Client: How can a binder cover exposed leucines and a phenylalanine while accommodating the charged side chains around them? That is the problem on this helical surface of a DUF465 domain-containing protein from Pseudomonadota.

The target: MSDNQAGSLYERIESLKEEHRAIDQELSSIINNPISDDLEIQRLKKRKLFLKDNIVLLESKLLPDITA

The starting binder: MEEEEEEDEDEEDADEDLQWFLKVLKELAQELRALIEAIEQNPGMDDEAKRRRIRRIRRIYRILYNRYRNFFDDDQRRRRRR

Backbone model:
């Protein structure tokens, strides 16, 4: 049926989730250090939000259409 | 198809960090295009079913791109002018 193309998309989505987790861990490390730069924290939060918005869109709206 | 490659050249004029957002969007766009090509080449699917699935995939790509454009425009204004 459909096949390797759906698997490739699943792999891309998992890669985005891994990046999201890595940013979350980096934020936790930086926030525990009170001399951290607020600008860097804002950059990481924007990246995290961007990743999450795209992951949610793909998992909720795209994946059900292509896996049938 | 090739118009998205022309947009890549404008990335070098943007912030150092903004290229990451564009890279992620380009990766997703490449996956969606590959999926569309696989649907177009599927001999077991009729033409109307192909068009409907491709239209849905393109709509989702448009939503993704609009989110990116809003994020990029808002960040540029906040950093430079407010």
């Amino acid at each position: 049926m459909s096949d390797n193309q759906a698997g490739s998309l699943y792999e891309r989505i998992e890669s985005l989730k891994e990046e999201h987790r890595a940013i979350d861990q980096e934020l936790s490390s930086i926030i525990n250090n009170p001399i951290s730069d607020d600008l860097e924290i804002q950059r990481l939060k924007k990246r995290k939000l961007f990743l999450k918005d795209n992951i949610v869109l793909l998992e909720s709206k795209l994946l059900p259409d292509i896996t049938a | 198809m090739e118009e998205e490659e022309e947009e890549d050249e404008d990335e070098e004029d943007a912030d150092e960090d903004l290229q990451w957002f564009l890279k992620v969007l380009k990766e997703l766009a490449q996956e969606l295009r590959a999926l569309i090509e696989a649907i177009e080449q599927n001999p077991g699917m009729d033409d109307e079913a192909k068009r409907r699935r491709i239209r849905r995939i393109r709509r989702i790509y448009r939503i993704l791109y609009n989110r990116y454009r809003n994020f990029f425009d808002d960040d540029q204004r906040r950093r430079r002018r407010r």

Consultant: The design uses two helices. Binder Trp20, Phe21 and Val24 gather around target Phe50, while binder Leu28, Ile60 and Leu64 meet the leucines. Binder Asp17 forms salt bridges with target Arg43 and Arg47. All structures and binding effects here are computed predictions, not measurements.

Client: What do the binder substitutions Leu28His and Leu64Tyr do?

Consultant: Predicted affinity is far lower, so the start remains the reference, the best design so far. Both leucines lie against target Asn54 and neighboring leucines. Rings may crowd that space, but the variant has no reliable pose, and neither substitution can be blamed alone.

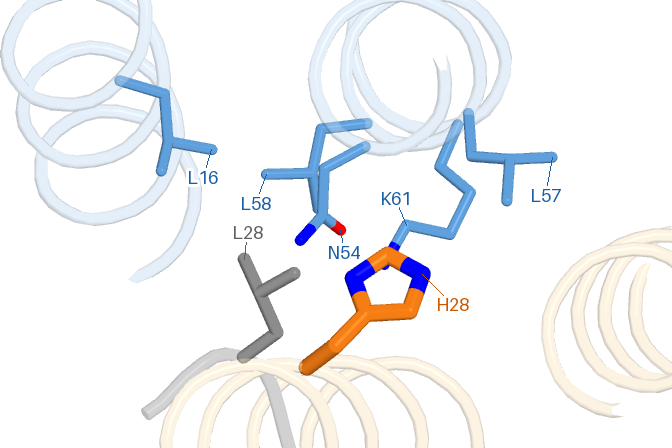
Leu28His, with the old side chain gray, the new one orange, and target residues including Leu16, Asn54 and Leu58 blue. Each close-up shows one of several predicted models, with close polar atoms joined by dashes; only those that persist from model to model count as bonds in the text.

Client: And Leu35Ser with Arg53Phe?

Consultant: The pair scores level with the reference and is not kept. Binder position 35 trades target Gln5 and Ile66 for Leu9, and position 53 gives up a marginal contact. Elsewhere, new packing may offset lost contacts, including a salt bridge to target Asp65.

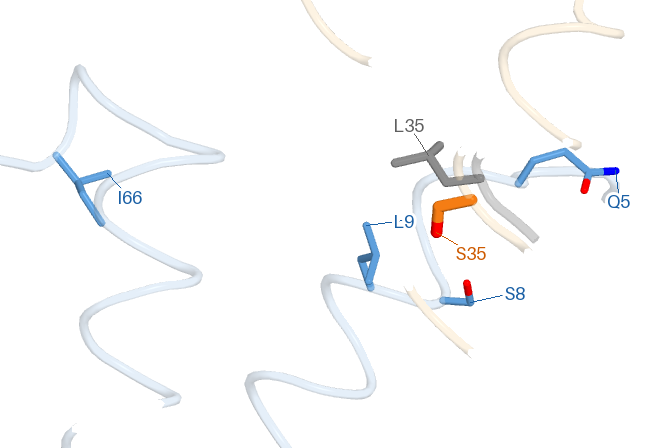
Leu35Ser near target Gln5, Leu9 and Ile66.

Client: What about Leu28Tyr alone?

Consultant: It brings a large predicted loss. Leucine fits among target Leu16, Asn54 and Leu58, whereas tyrosine leaves the binder without a convincing placement. The space is probably too tight for a ring.

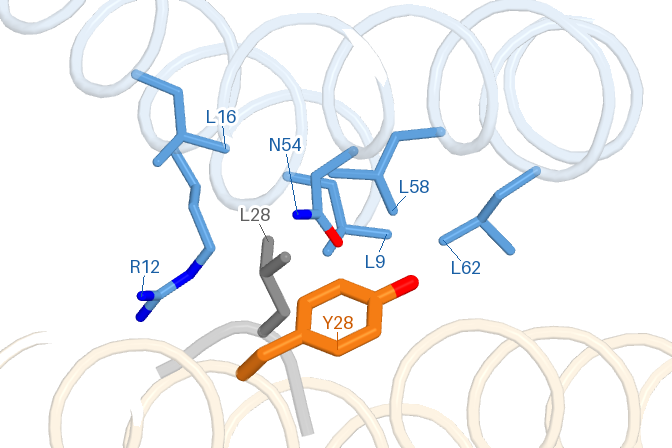
Leu28Tyr among target Leu16, Asn54 and Leu58.

Client: How does Arg67Ile fare?

Consultant: It scores far below the reference. The arginine donates a hydrogen bond to the backbone of target Asp53, which isoleucine's side chain cannot do. That may explain why no dependable pose emerges.

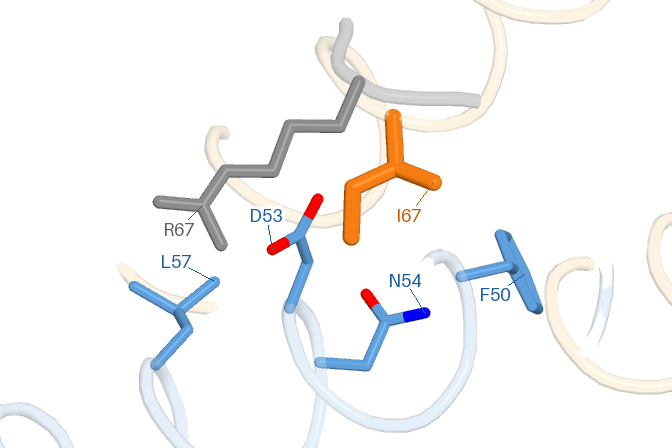
Arg67Ile overlaid on the earlier pose, near target Asp53 and Leu57.

Client: And Arg53Ala?

Consultant: Predicted affinity is again far lower, and the pose is uncertain. The contacts don't explain this: the arginine only grazes target Asp65 and Ile66, and phenylalanine is tolerated here alongside Leu35Ser.

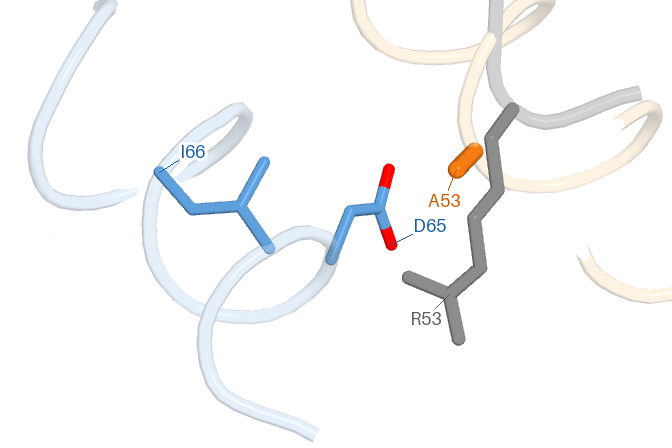
Arg53Ala overlaid on the earlier pose, beside target Asp65 and Ile66.

Client: What comes of Phe21Tyr with Leu28Asn?

Consultant: A predicted gain, making this the new reference. Binder Asn28 replaces leucine's packing with hydrogen bonds to target Arg12 and Asn54, suggesting that a compact amide suits this partly polar spot. Binder Tyr21 stays on target Phe50 but leaves Lys46 and Arg47, and the backbone of binder Val24 gains a hydrogen bond to target Arg12. The two substitutions' contributions cannot be separated.

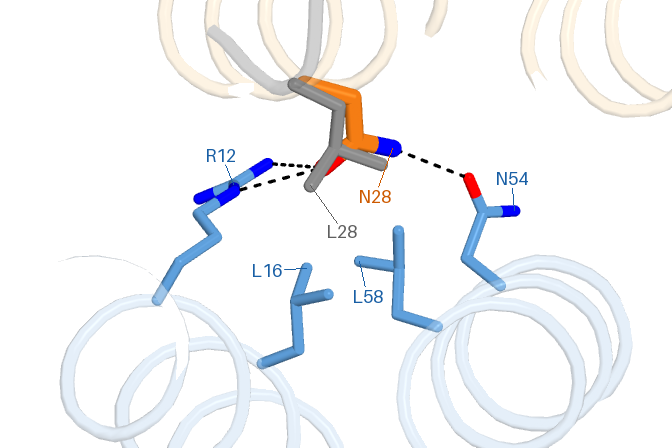
Leu28Asn among target Arg12, Leu16, Asn54 and Leu58.

Client: From there, Tyr21Leu with Leu32Trp?

Consultant: This step scores far below the reference, with no trustworthy pose. It removes a ring from target Phe50 and adds bulk where binder Leu32 just brushes target Leu62. Either could be responsible.

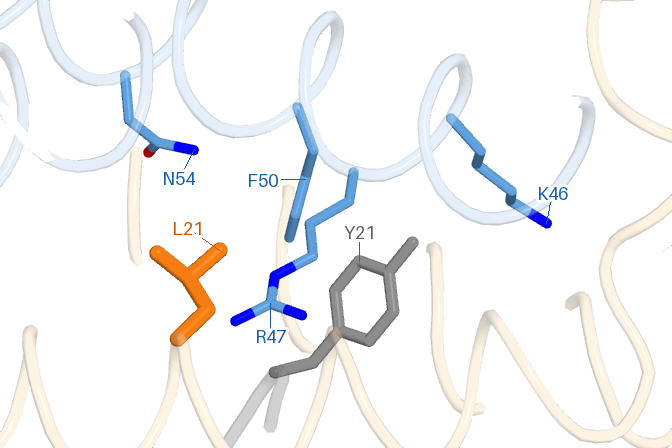
Tyr21Leu near target Lys46, Arg47 and Phe50.

Client: What does Leu64Ile do?

Consultant: Predicted affinity is about the same, so leucine stays. Isoleucine keeps target Leu57 and exchanges Asn54 for Leu58, apparently an even trade between similar hydrophobic side chains.

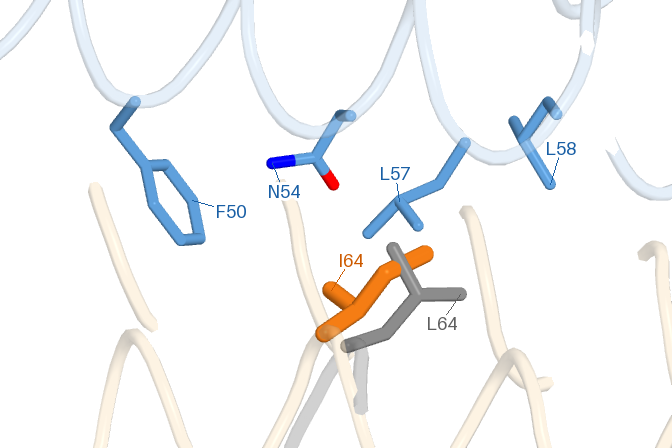
Leu64Ile beside target Asn54, Leu57 and Leu58.

Client: And Glu27Tyr with Ile63Arg?

Consultant: There is no clear predicted change, and neither is kept. Binder Tyr27 still rests on target Arg12, without glutamate's salt bridge. Binder Arg63 retains target Leu57 but brings positive charge near Lys61. The preserved packing may cushion both changes.

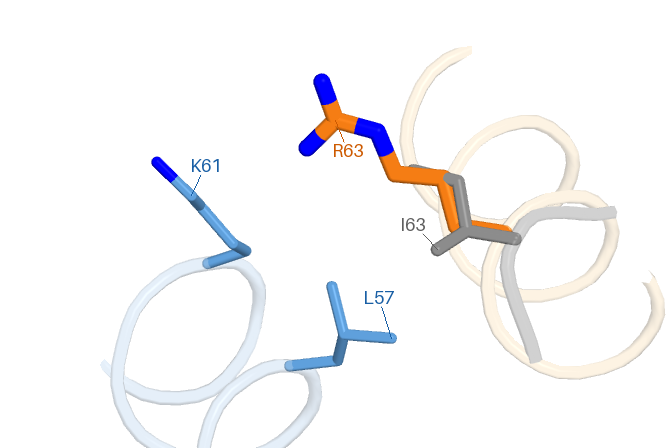
Ile63Arg beside target Leu57 and Lys61.

Client: What about Leu25Phe with Asp74Tyr?

Consultant: Predicted affinity is higher, and both enter the reference. Binder Tyr74 lies against target Lys46, where aspartate has no lasting contact; a ring can cover lysine's hydrocarbon stem. Binder position 25 makes no consistent contact before or after, though an indirect contribution remains possible.

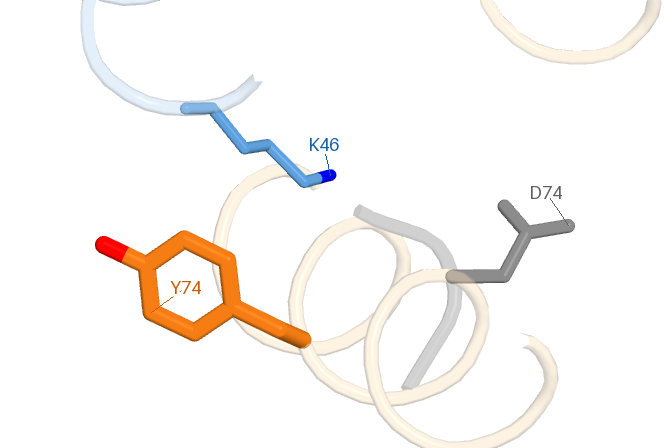
Asp74Tyr beside target Lys46, with the old binder overlaid on the new pose.

Client: Next, Val24Ile with Ala34Gln?

Consultant: The pair scores about level, leaving the reference unchanged. Binder Ile24 keeps valine's contacts and adds target Leu16 and Leu51. Binder position 34 merely shifts a faint contact from target Gln5 to Ser8.

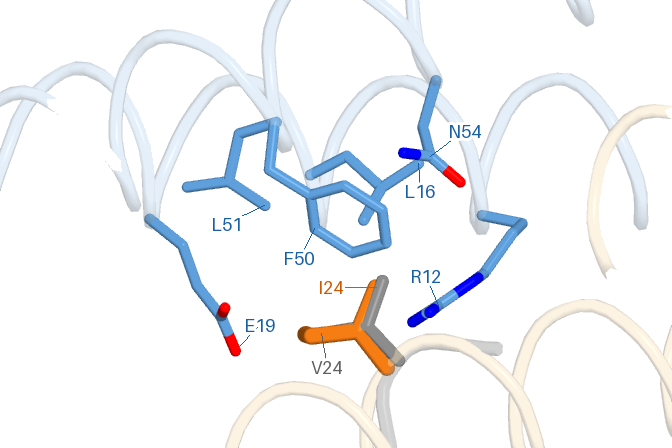
Val24Ile among target Arg12, Leu16, Phe50 and Leu51.

Client: How does Leu64Ile fare on this reference?

Consultant: Predicted affinity hardly moves, so it is set aside. Leucine sits against target Leu57, while isoleucine only skims Asn54, Leu57 and Leu58. A snug fit here seems dispensable.

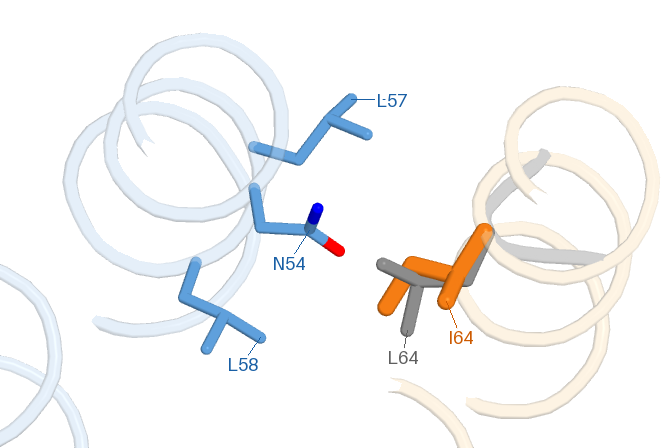
Leu64Ile near target Asn54, Leu57 and Leu58.

Client: And Val24Ile by itself?

Consultant: It scores much like the reference, and valine stays. Isoleucine again adds target Leu16 and Leu51, while binder Trp20 loses a hydrogen bond to target Glu19. Extra packing need not mean a predicted gain.

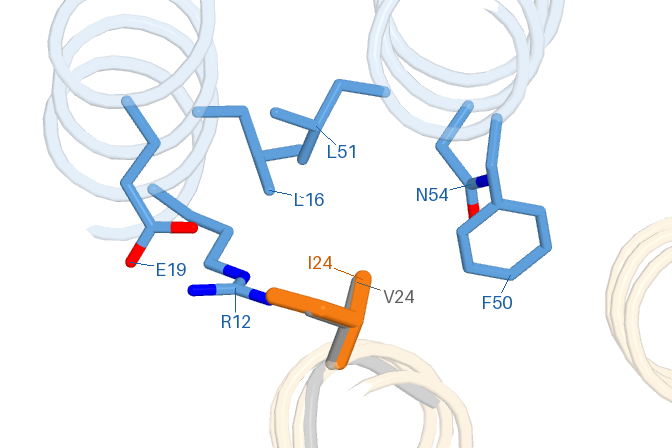
Val24Ile near target Leu16, Glu19, Phe50 and Leu51.

Client: What happens with Asp17Pro and Tyr21Leu?

Consultant: A large predicted loss, without a reliable pose. Proline cannot keep aspartate's salt bridges to target Arg43 and Arg47, and may distort the helix. Leucine replaces the ring lying on target Lys46 and Phe50. Both steps containing Tyr21Leu fare badly, but neither isolates it.

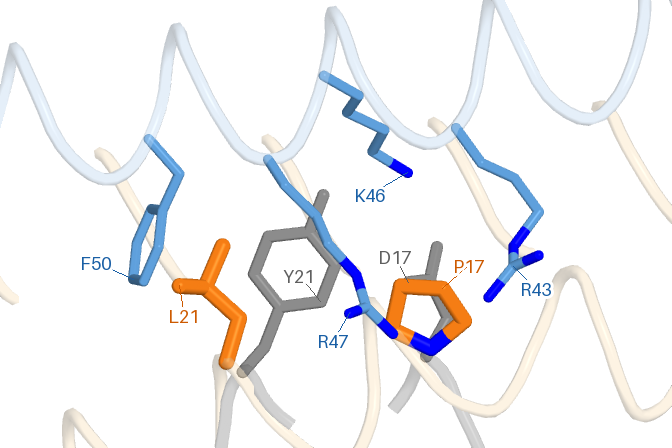
Tyr21Leu and Asp17Pro overlaid on the earlier pose, near target Arg43, Lys46, Arg47 and Phe50.

Client: And Asp17Thr with Glu27Asp?

Consultant: Predicted affinity is far lower, and the placement is unresolved. Threonine removes the charge facing target Arg43 and Arg47, while aspartate shortens the reach toward target Arg12. Since Glu27Tyr is tolerated in its pair, suspicion falls on binder position 17, without proof.

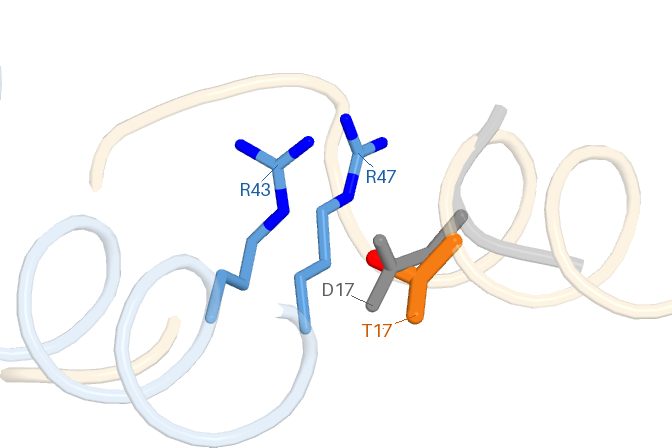
Asp17Thr overlaid on the earlier pose, facing target Arg43 and Arg47.

Client: What does Ile60Trp do?

Consultant: It scores above the reference and replaces it. Isoleucine touches target Leu57, Lys61 and Leu62; tryptophan leaves Leu57, keeps the other two, and both contacts and hydrogen-bonds to Asp65. Its broad ring and NH donor plausibly suit this boundary between hydrophobic and charged surface. Nearby, binder Leu64 and Arg67 gain packing against target Leu58 and Leu57, respectively.

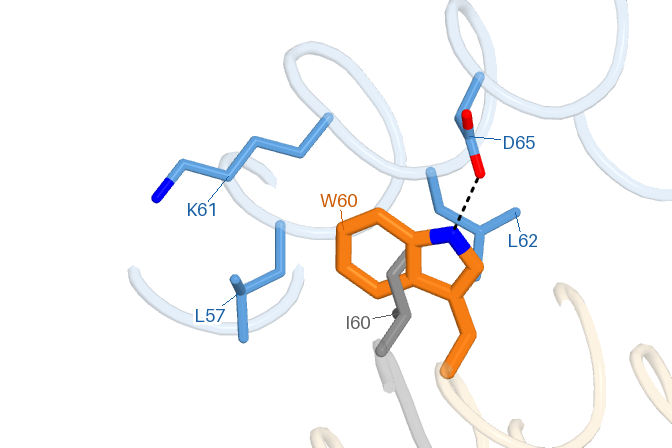
Ile60Trp among target Leu57, Lys61, Leu62 and Asp65.

Client: Which design is best overall?

Consultant: The one carrying Phe21Tyr, Leu25Phe, Leu28Asn, Ile60Trp and Asp74Tyr. Its predicted affinity is far higher than the start's, and its interface is modelled with confidence.

Its sequence: MEEEEEEDEDEEDADEDLQWYLKVFKENAQELRALIEAIEQNPGMDDEAKRRRIRRIRRWYRILYNRYRNFFDYDQRRRRRR

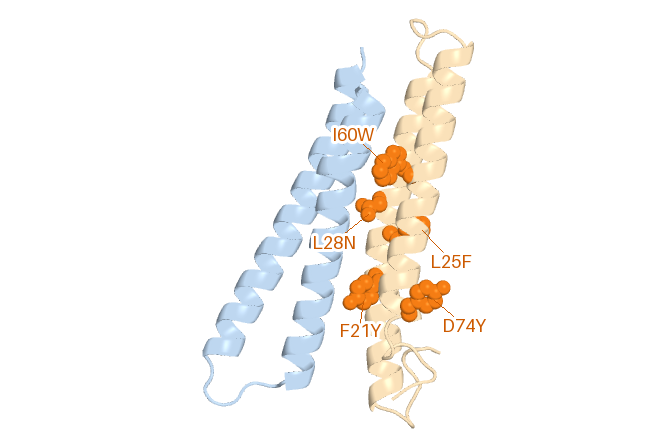
The final complex, with the target pale blue, the binder pale orange, and side chains that differ from the start as orange spheres.

Client: So what does this target want from a binder?

Consultant: The predictions favor a hydrophobic center with polar partners around it. Binder Trp20, Tyr21, Val24, Tyr68 and Phe71 surround target Phe50. Binder Asp17, Glu27 and Asp75 pair with the target's basic residues, while binder Arg56 and Arg67 pair with target Asp65 and Asp53.

On the binder, they favor a compact side chain at 28, such as asparagine alongside Tyr21, and tryptophan at 60, the only gain traced to a single substitution. Phe25 and Tyr74 are favored as a pair, although neither holds a steady contact in the final complex.

They argue against a bulky ring at 28, isoleucine at 67 and alanine at 53, and show no benefit from isoleucine at 24 or 64. More tentatively, because the evidence comes from paired substitutions, they favor keeping the acid at 17 and an aromatic ring at 21.